A phenylalanine on a long target helix, ringed by binder side chains, marked this site on the B box-type domain-containing protein of Mytilus edulis.

The target sequence: MATSTSVCGVCDLQHQTSQATHWCIECEEPLCAACAEYHNVLKPTRNHKTIPILDYQLLPAVVTDIKQHCDYHNEKYQLYCTKHESQICNKCVKDHGKCGEIHSLDEIIKDIKTSESFVYLEENMDDLFDNIIKIREEKESDIKSIEEQKKNKTAQISDVKKR

The starting design, an 83-residue, three-helix minibinder: MSEEAKEIFSKLFQALLLLIRYVKGFDEIIKEIEKEFKKLAKEILKLLEEREEEGKEEPKEEEEETFEAMKIFRNLFKIFFRR

Here is the predicted structure of the unmutated complex.
Amino acid sequence: MATSTSVCGVCDLQHQTSQATHWCIECEEPLCAACAEYHNVLKPTRNHKTIPILDYQLLPAVVTDIKQHCDYHNEKYQLYCTKHESQICNKCVKDHGKCGEIHSLDEIIKDIKTSESFVYLEENMDDLFDNIIKIREEKESDIKSIEEQKKNKTAQISDVKKR
Amino acid sequence: MSEEAKEIFSKLFQALLLLIRYVKGFDEIIKEIEKEFKKLAKEILKLLEEREEEGKEEPKEEEEETFEAMKIFRNLFKIFFRR
């Protein structure tokens, strides 16, 4: 189900309307500025990841359709079943009793984050993005100089014609 | 965005989804992300050269959309894997 991103989900449950400014990935709901601030300090939610609502609205549907909770149990995905190649919640475990290899998502994430390839990717993406910013600024400055030269030539032509 | 840039973003977000969902072979997924991110940077540089050759001070809508998408992907990646 697509969730409305225009109003804060917490305020809406309290029968109040506040404009959403952030999206919480784990809660799968939009938050106003005040509720996003509470998210950052309250123990149940301070480790949740939020993004600006305008950035969320630009994401492709394949990303926004990623669910953090099991549809059957409404429990957060915390485990990974290798046999079914899927994330499962703790209550799903009894449905996977014959699967043999069920792993903690937190441990898998820790392994990925510490891998050499992940560290290099993060560094290379940062460097590439910073270089693109720098090149754009340099080219923009060059283009402005060219535009100023064109304006001066146009003014010179207009002065000649007035004579 | 051009059709090429749209395809690159689709591959980037599909690869990110696979990484988040712990599909086996995350090293290969990481390499795919790096490859597609480089392609996106090349698309931006191509559009920038076209703007410079045309002498236009303001970027085309396509250039700005592609740059903003690159920024969003990088920021989203950092959020998902924030330490």
């Amino acid at each position: 189900m697509a969730t409305s991103t225009s109003v804060c989900g917490v305020c809406d449950l309290q029968h109040q309307t506040s404009q959403a400014t952030h999206w919480c990935i784990e809660c799968e709901e939009p938050l106003c500025a005040a509720c996003a601030e509470y998210h950052n300090v309250l123990k149940p939610t301070r480790n949740h990841k939020t993004i600006p609502i305008l950035d969320y609205q630009l994401l492709p549907a394949v990303v926004t359709d990623i669910k953090q909770h099991c549809d059957y149990h409404n429990e957060k995905y915390q485990l990974y079943c290798t046999k079914h190649e899927s994330q499962i919640c703790n209550k799903c475990v009894k449905d996977h009793g014959k699967c043999g290899e069920i792993h903690s998502l937190d441990e898998i994430i820790k392994d990925i984050k510490t891998s050499e390839s992940f560290v290099y990717l993060e560094e290379n993406m940062d460097d590439l993005f910073d270089n693109i910013i720098k090149i754009r600024e340099e080219k923009e400055s060059d283009i402005k100089s060219i535009e100023e030269q064109k304006k001066n030539k146009t003014a010179q032509i207009s002065d000649v014609k007035k004579r | 965005m051009s059709e090429e840039a749209k395809e690159i973003f689709s591959k980037l977000f599909q690869a990110l989804l696979l990484l988040i969902r712990y599909v086996k072979g995350f090293d290969e997924i990481i390499k795919e992300i790096e490859k597609e991110f480089k392609k996106l940077a090349k698309e931006i540089l191509k559009l920038l050269e076209e703007r410079e050759e045309e002498g236009k001070e303001e970027p085309k809508e396509e250039e700005e959309e592609t740059f903003e998408a690159m920024k969003i992907f990088r920021n989203l990646f950092k959020i998902f894997f924030r330490r």

All structures and outcomes here were computed, and none was measured at the bench. Each mutant was compared with the parent sequence, the best design so far, and its replacements were kept only where stated.

The predicted outcome for Ser10Thr with Tyr22Thr was a loss in binding. Position 10 made no steady contact either way. The binder's loop residue Tyr22 had formed a backbone hydrogen bond with target Tyr80 and nestled among Tyr80, Leu105, Ile108, Ile109 and Ile112. The smaller threonine only grazed the last two, which probably explained the loss.

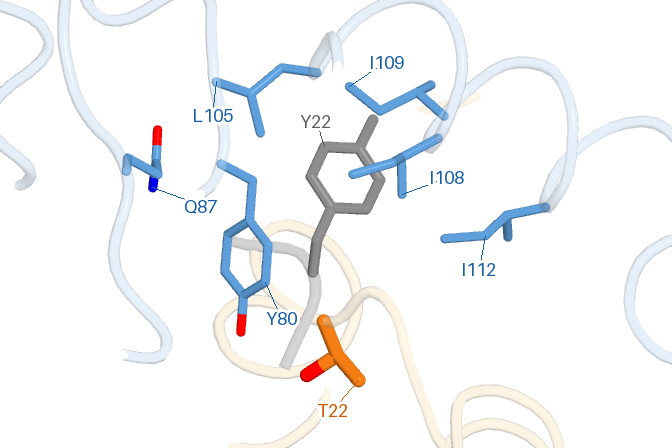
Tyr22Thr, with the old side chain gray, the new one orange, and target Tyr80, Leu105, Ile108, Ile109 and Ile112 among the blue residues. Here and below, any dashes link polar atoms that lie close in one sampled model; some don't hold up in repeat predictions, and the text doesn't count them.

The modelled affinity of the Leu19Val and Arg83Lys mutant was far lower than the parent's. Valine scarcely reached target Ile112, where leucine had rested. Lysine kept the charge but lost arginine's salt bridge to target Glu122 and hydrogen bond to the Lys113 backbone. Either shortening could have been responsible.

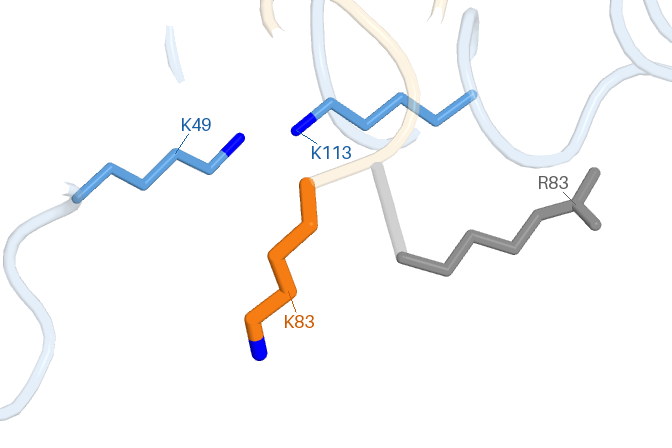
Arg83Lys near target Lys49 and Lys113, with the old binder laid onto the new pose.

Introduced together, Glu57Ile and Phe77Ser were a setback for predicted binding. Isoleucine gained packing against target Ile143 and Lys144. Phe77, however, had spanned target Phe118, Leu121 and Met125, and serine reached only Phe118. Uncovering this hydrophobic patch likely outweighed the new loop contacts.

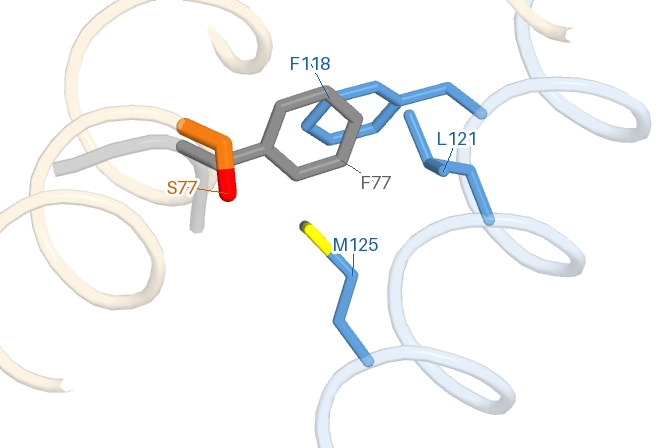
Phe77Ser beside target Phe118, Leu121 and Met125.

With Leu17His and Leu19Phe swapped in, the design ended up a much weaker predicted binder. The leucines had lain against target Ile66 and Ile112, respectively. The mutant could not be placed reliably, so histidine's polarity and phenylalanine's bulk remained only possible causes.

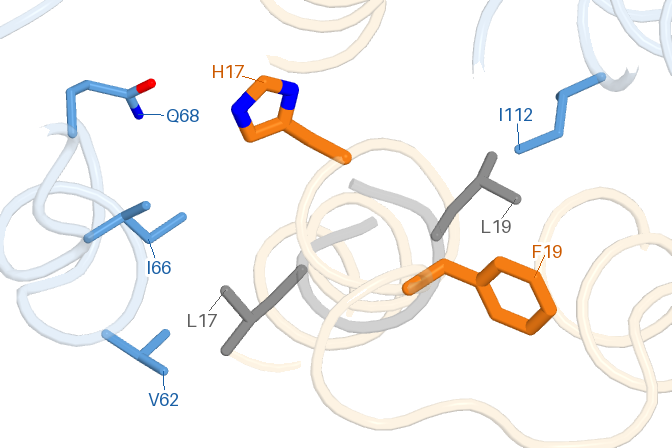
Leu17His and Leu19Phe laid onto the parent's pose, near target Val62, Ile66, Gln68 and Ile112.

Phe37Val with Phe77Gly came out far behind the parent sequence in the prediction. Both rings had touched target Met125, with binder Phe37 also covering Leu128. No dependable pose emerged, plausibly because so much hydrophobic surface had gone and glycine tends to loosen helices.

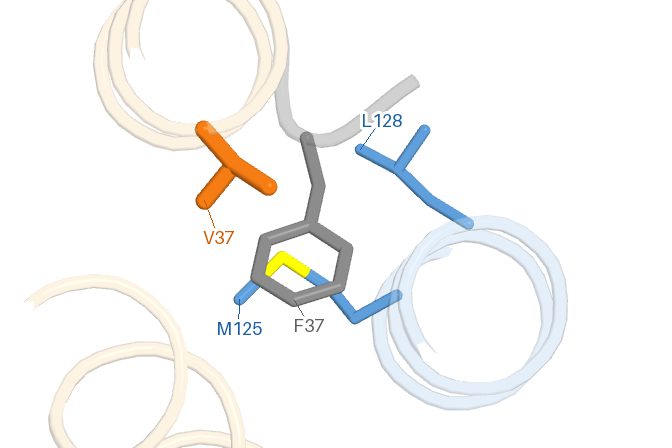
Phe37Val beside target Met125 and Leu128.

For Ile30Lys with Ile33Leu, the computed result was a large loss. Both isoleucines had met target Leu121, and Ile30 also lay against target Ser117 and Phe118. Burying a charge there seemed the likelier problem, but the mutant's placement was uncertain and neither replacement was tried alone.

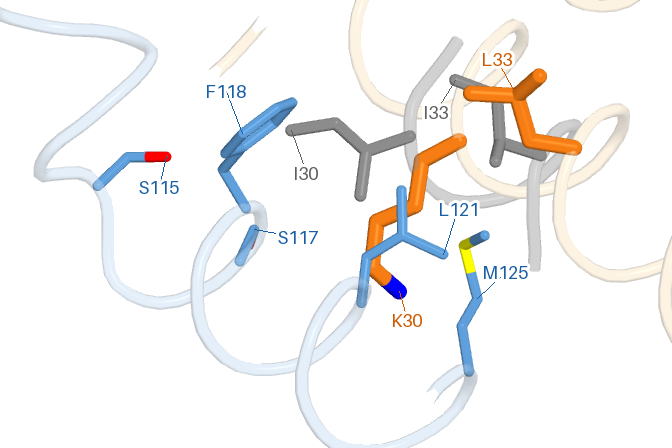
Ile30Lys and Ile33Leu near target Ser117, Phe118 and Leu121.

Predicted affinity also appeared far lower with Ile33Asn and Leu48Gln. Polar amides replaced side chains that had covered target Leu121 and, at position 48, Arg136 and Lys139. Such charged residues offer long carbon stems for packing, so lost hydrophobic contact was plausible at both spots, though no trustworthy pose showed it.

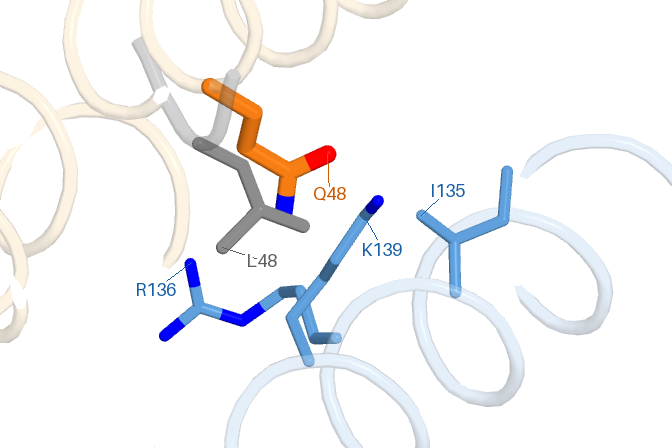
Leu48Gln beside target Ile135, Arg136 and Lys139.

In this binder, Glu34Met and Phe81Tyr set modelled binding back. Methionine stayed against target Leu121 and Asn124 but lost glutamate's hydrogen bond to the latter. Tyrosine retained target Lys113 and Phe118, adding Ile109 and a backbone hydrogen bond to Lys113. These mixed changes did not clearly explain the decline.

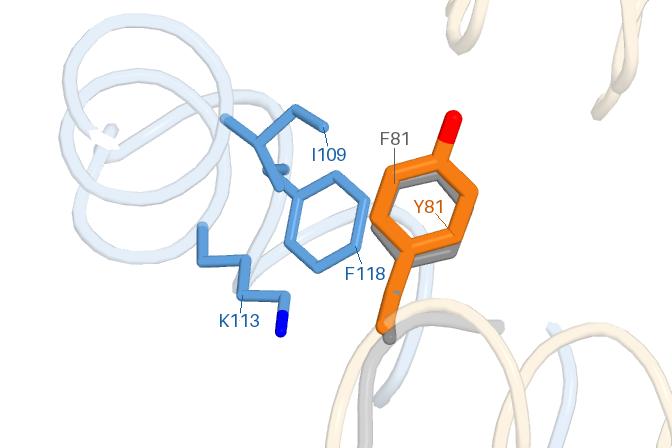
Phe81Tyr beside target Ile109, Lys113 and Phe118.

Swapping in Phe9Leu and Leu76Tyr gave a stronger predicted binder, which became the parent sequence. Leu9 settled against target Pro60, whereas phenylalanine had found no steady partner. Tyr76 kept target Leu59 and traded Ile51 for Ile25 and Val63, suggesting that a ring bridged this hydrophobic surface better. Either replacement could have helped. Elsewhere, binder Tyr22 lost touch with target Leu105.

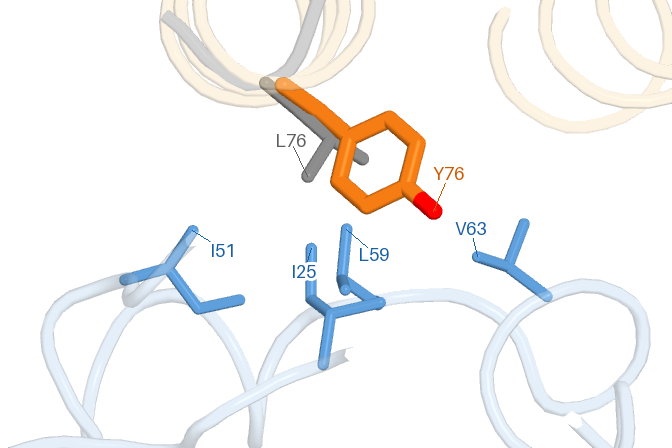
Leu76Tyr among target Ile25, Ile51, Leu59 and Val63.

Tyr22Thr with Asp27Glu was predicted to finish ahead of the parent sequence, and both were carried forward. In this parent, Tyr22 only brushed target Ile108, so threonine, lightly touching Ile108 and Ile112, apparently sacrificed much less than before. Glu27 lost aspartate's hydrogen bond to target Ser117. The contacts left the gain itself unexplained.

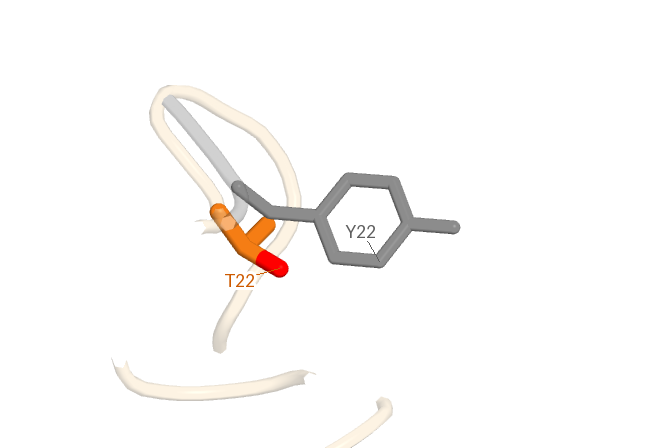
Tyr22Thr, with no target residue near enough to draw.

The computed outcome for Arg21Gln with Lys71Arg was a gain, and both joined the parent sequence. Glutamine kept contact with target Tyr80 and added Gln87. Arg71 still lay against target Phe129 and now formed a salt bridge with Asp55, perhaps through its longer reach. Their contributions could not be separated.

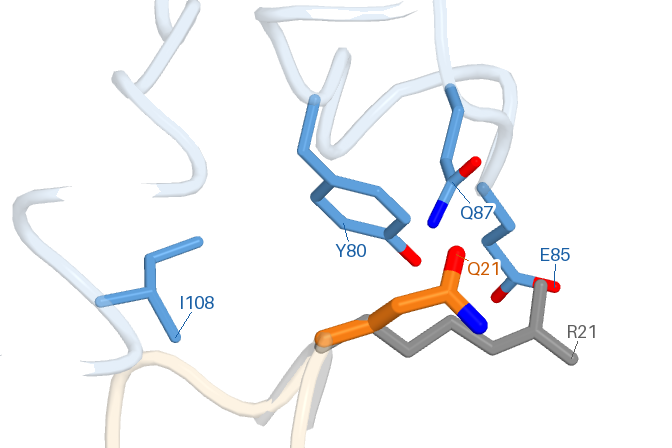
Arg21Gln near target Tyr80, Glu85, Gln87 and Ile108.

With Ser10Thr and Leu17Ile, expected affinity was about the same, and the parent stayed. Thr10 skimmed target Pro60 and Val62, while Ile17 added target Val63 to leucine's partners, Val62 and Ile66. That patch seemed to accept either aliphatic shape.

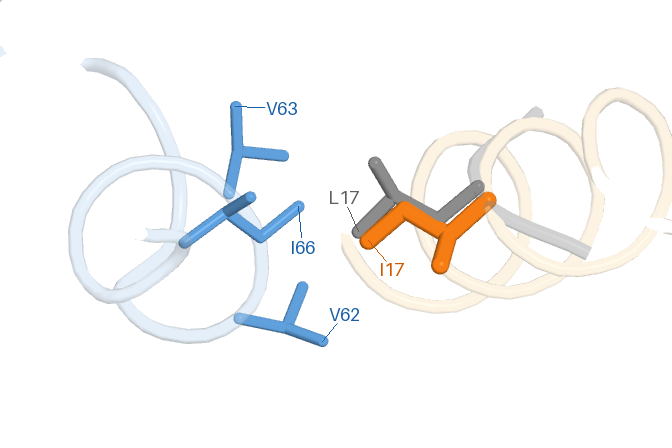
Leu17Ile beside target Val62, Val63 and Ile66.

Introducing Glu52Ile and Arg82Ser was roughly neutral for predicted binding. Isoleucine gave up a salt bridge to target Lys139 and packing on Ile143, but also removed a negative charge near target Asp142, so the effects may have cancelled. Position 82 hardly met target Lys113 in either form.

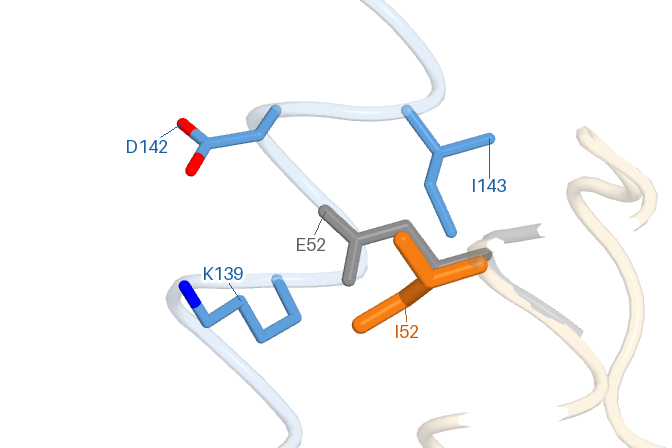
Glu52Ile near target Lys139, Asp142 and Ile143.

Once Phe37Met and Phe67Asp were swapped in, the design became a far weaker binder in the model and had no reliable placement. Phe37 had covered target Met125 and Leu128, while Phe67 had sat among target Phe129, Ile132, Ile133 and Arg136. A carboxylate in that largely hydrophobic patch was the likelier cause, although methionine may have contributed.

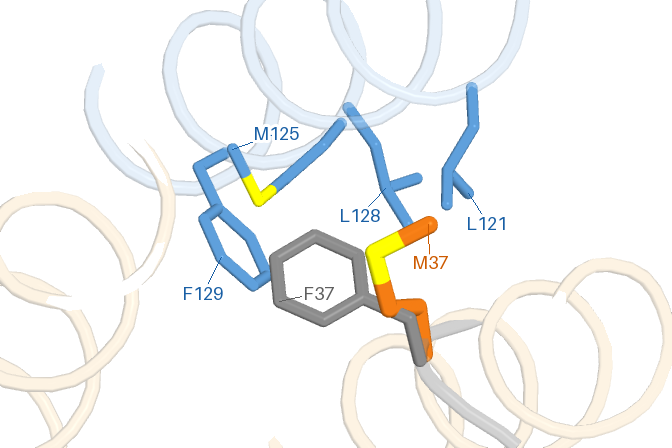
Phe37Met near target Leu121, Met125, Leu128 and Phe129.

Ala41Gly with Tyr76Phe came out about level with the parent sequence in predicted binding. Glycine lost most of alanine's contact with target Leu128 and Ile132. Phe76 kept target Ile25, Leu59 and Val63 and added Ile51, suggesting that the hydroxyl was dispensable, unless opposing effects offset each other.

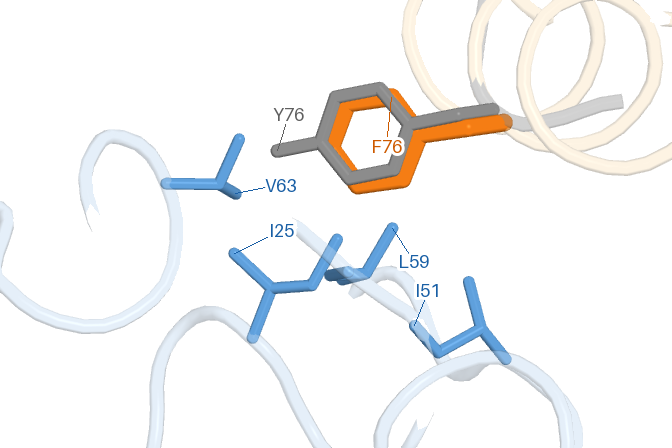
Tyr76Phe among target Ile25, Ile51, Leu59 and Val63.

The best design overall carried Phe9Leu, Arg21Gln, Tyr22Thr, Asp27Glu, Lys71Arg and Leu76Tyr. It was predicted to bind far better than the start, with a confidently modelled interface.

Its sequence: MSEEAKEILSKLFQALLLLIQTVKGFEEIIKEIEKEFKKLAKEILKLLEEREEEGKEEPKEEEEETFEAMRIFRNYFKIFFRR

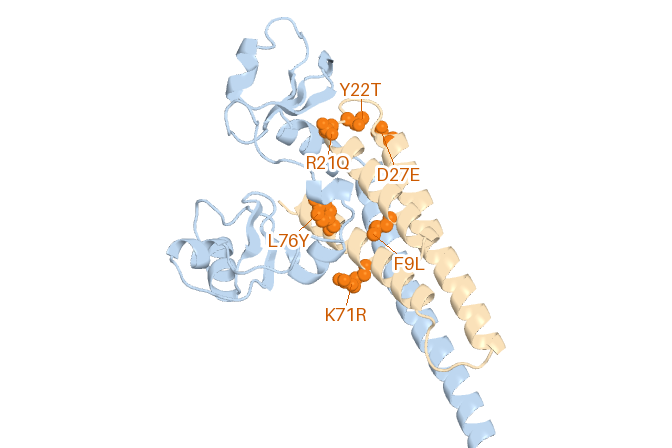
The final complex, with the target pale blue, the binder pale orange, and side chains that differ from the start as orange spheres.

Above all, the predictions favored hydrophobic cover along the target's helical face from Phe118 to Lys139, supplied by binder Ile30, Ile33, Phe37, Leu48, Phe67 and Phe77. On the target patch around Leu59, Pro60 and Val63, they favored an aromatic ring at binder position 76 together with Leu9, with leucine or isoleucine at 17 nearby. Binder Leu19 against target Ile112 also seemed worth keeping.

Around this core, the favored design set binder Gln21 against target Tyr80 and Gln87, and paired binder Arg71 with target Asp55 and binder Glu34 with target Asn124. Binder positions 10, 52 and 82 looked tolerant, and the value of tyrosine at 22 seemed to depend on its surroundings. Replacements always came in pairs, so these single-position preferences remained inferences. The predictions argued against shortening Leu19 and Arg83 together, and most consistently against small, polar or charged side chains in place of the binder's large hydrophobic anchors.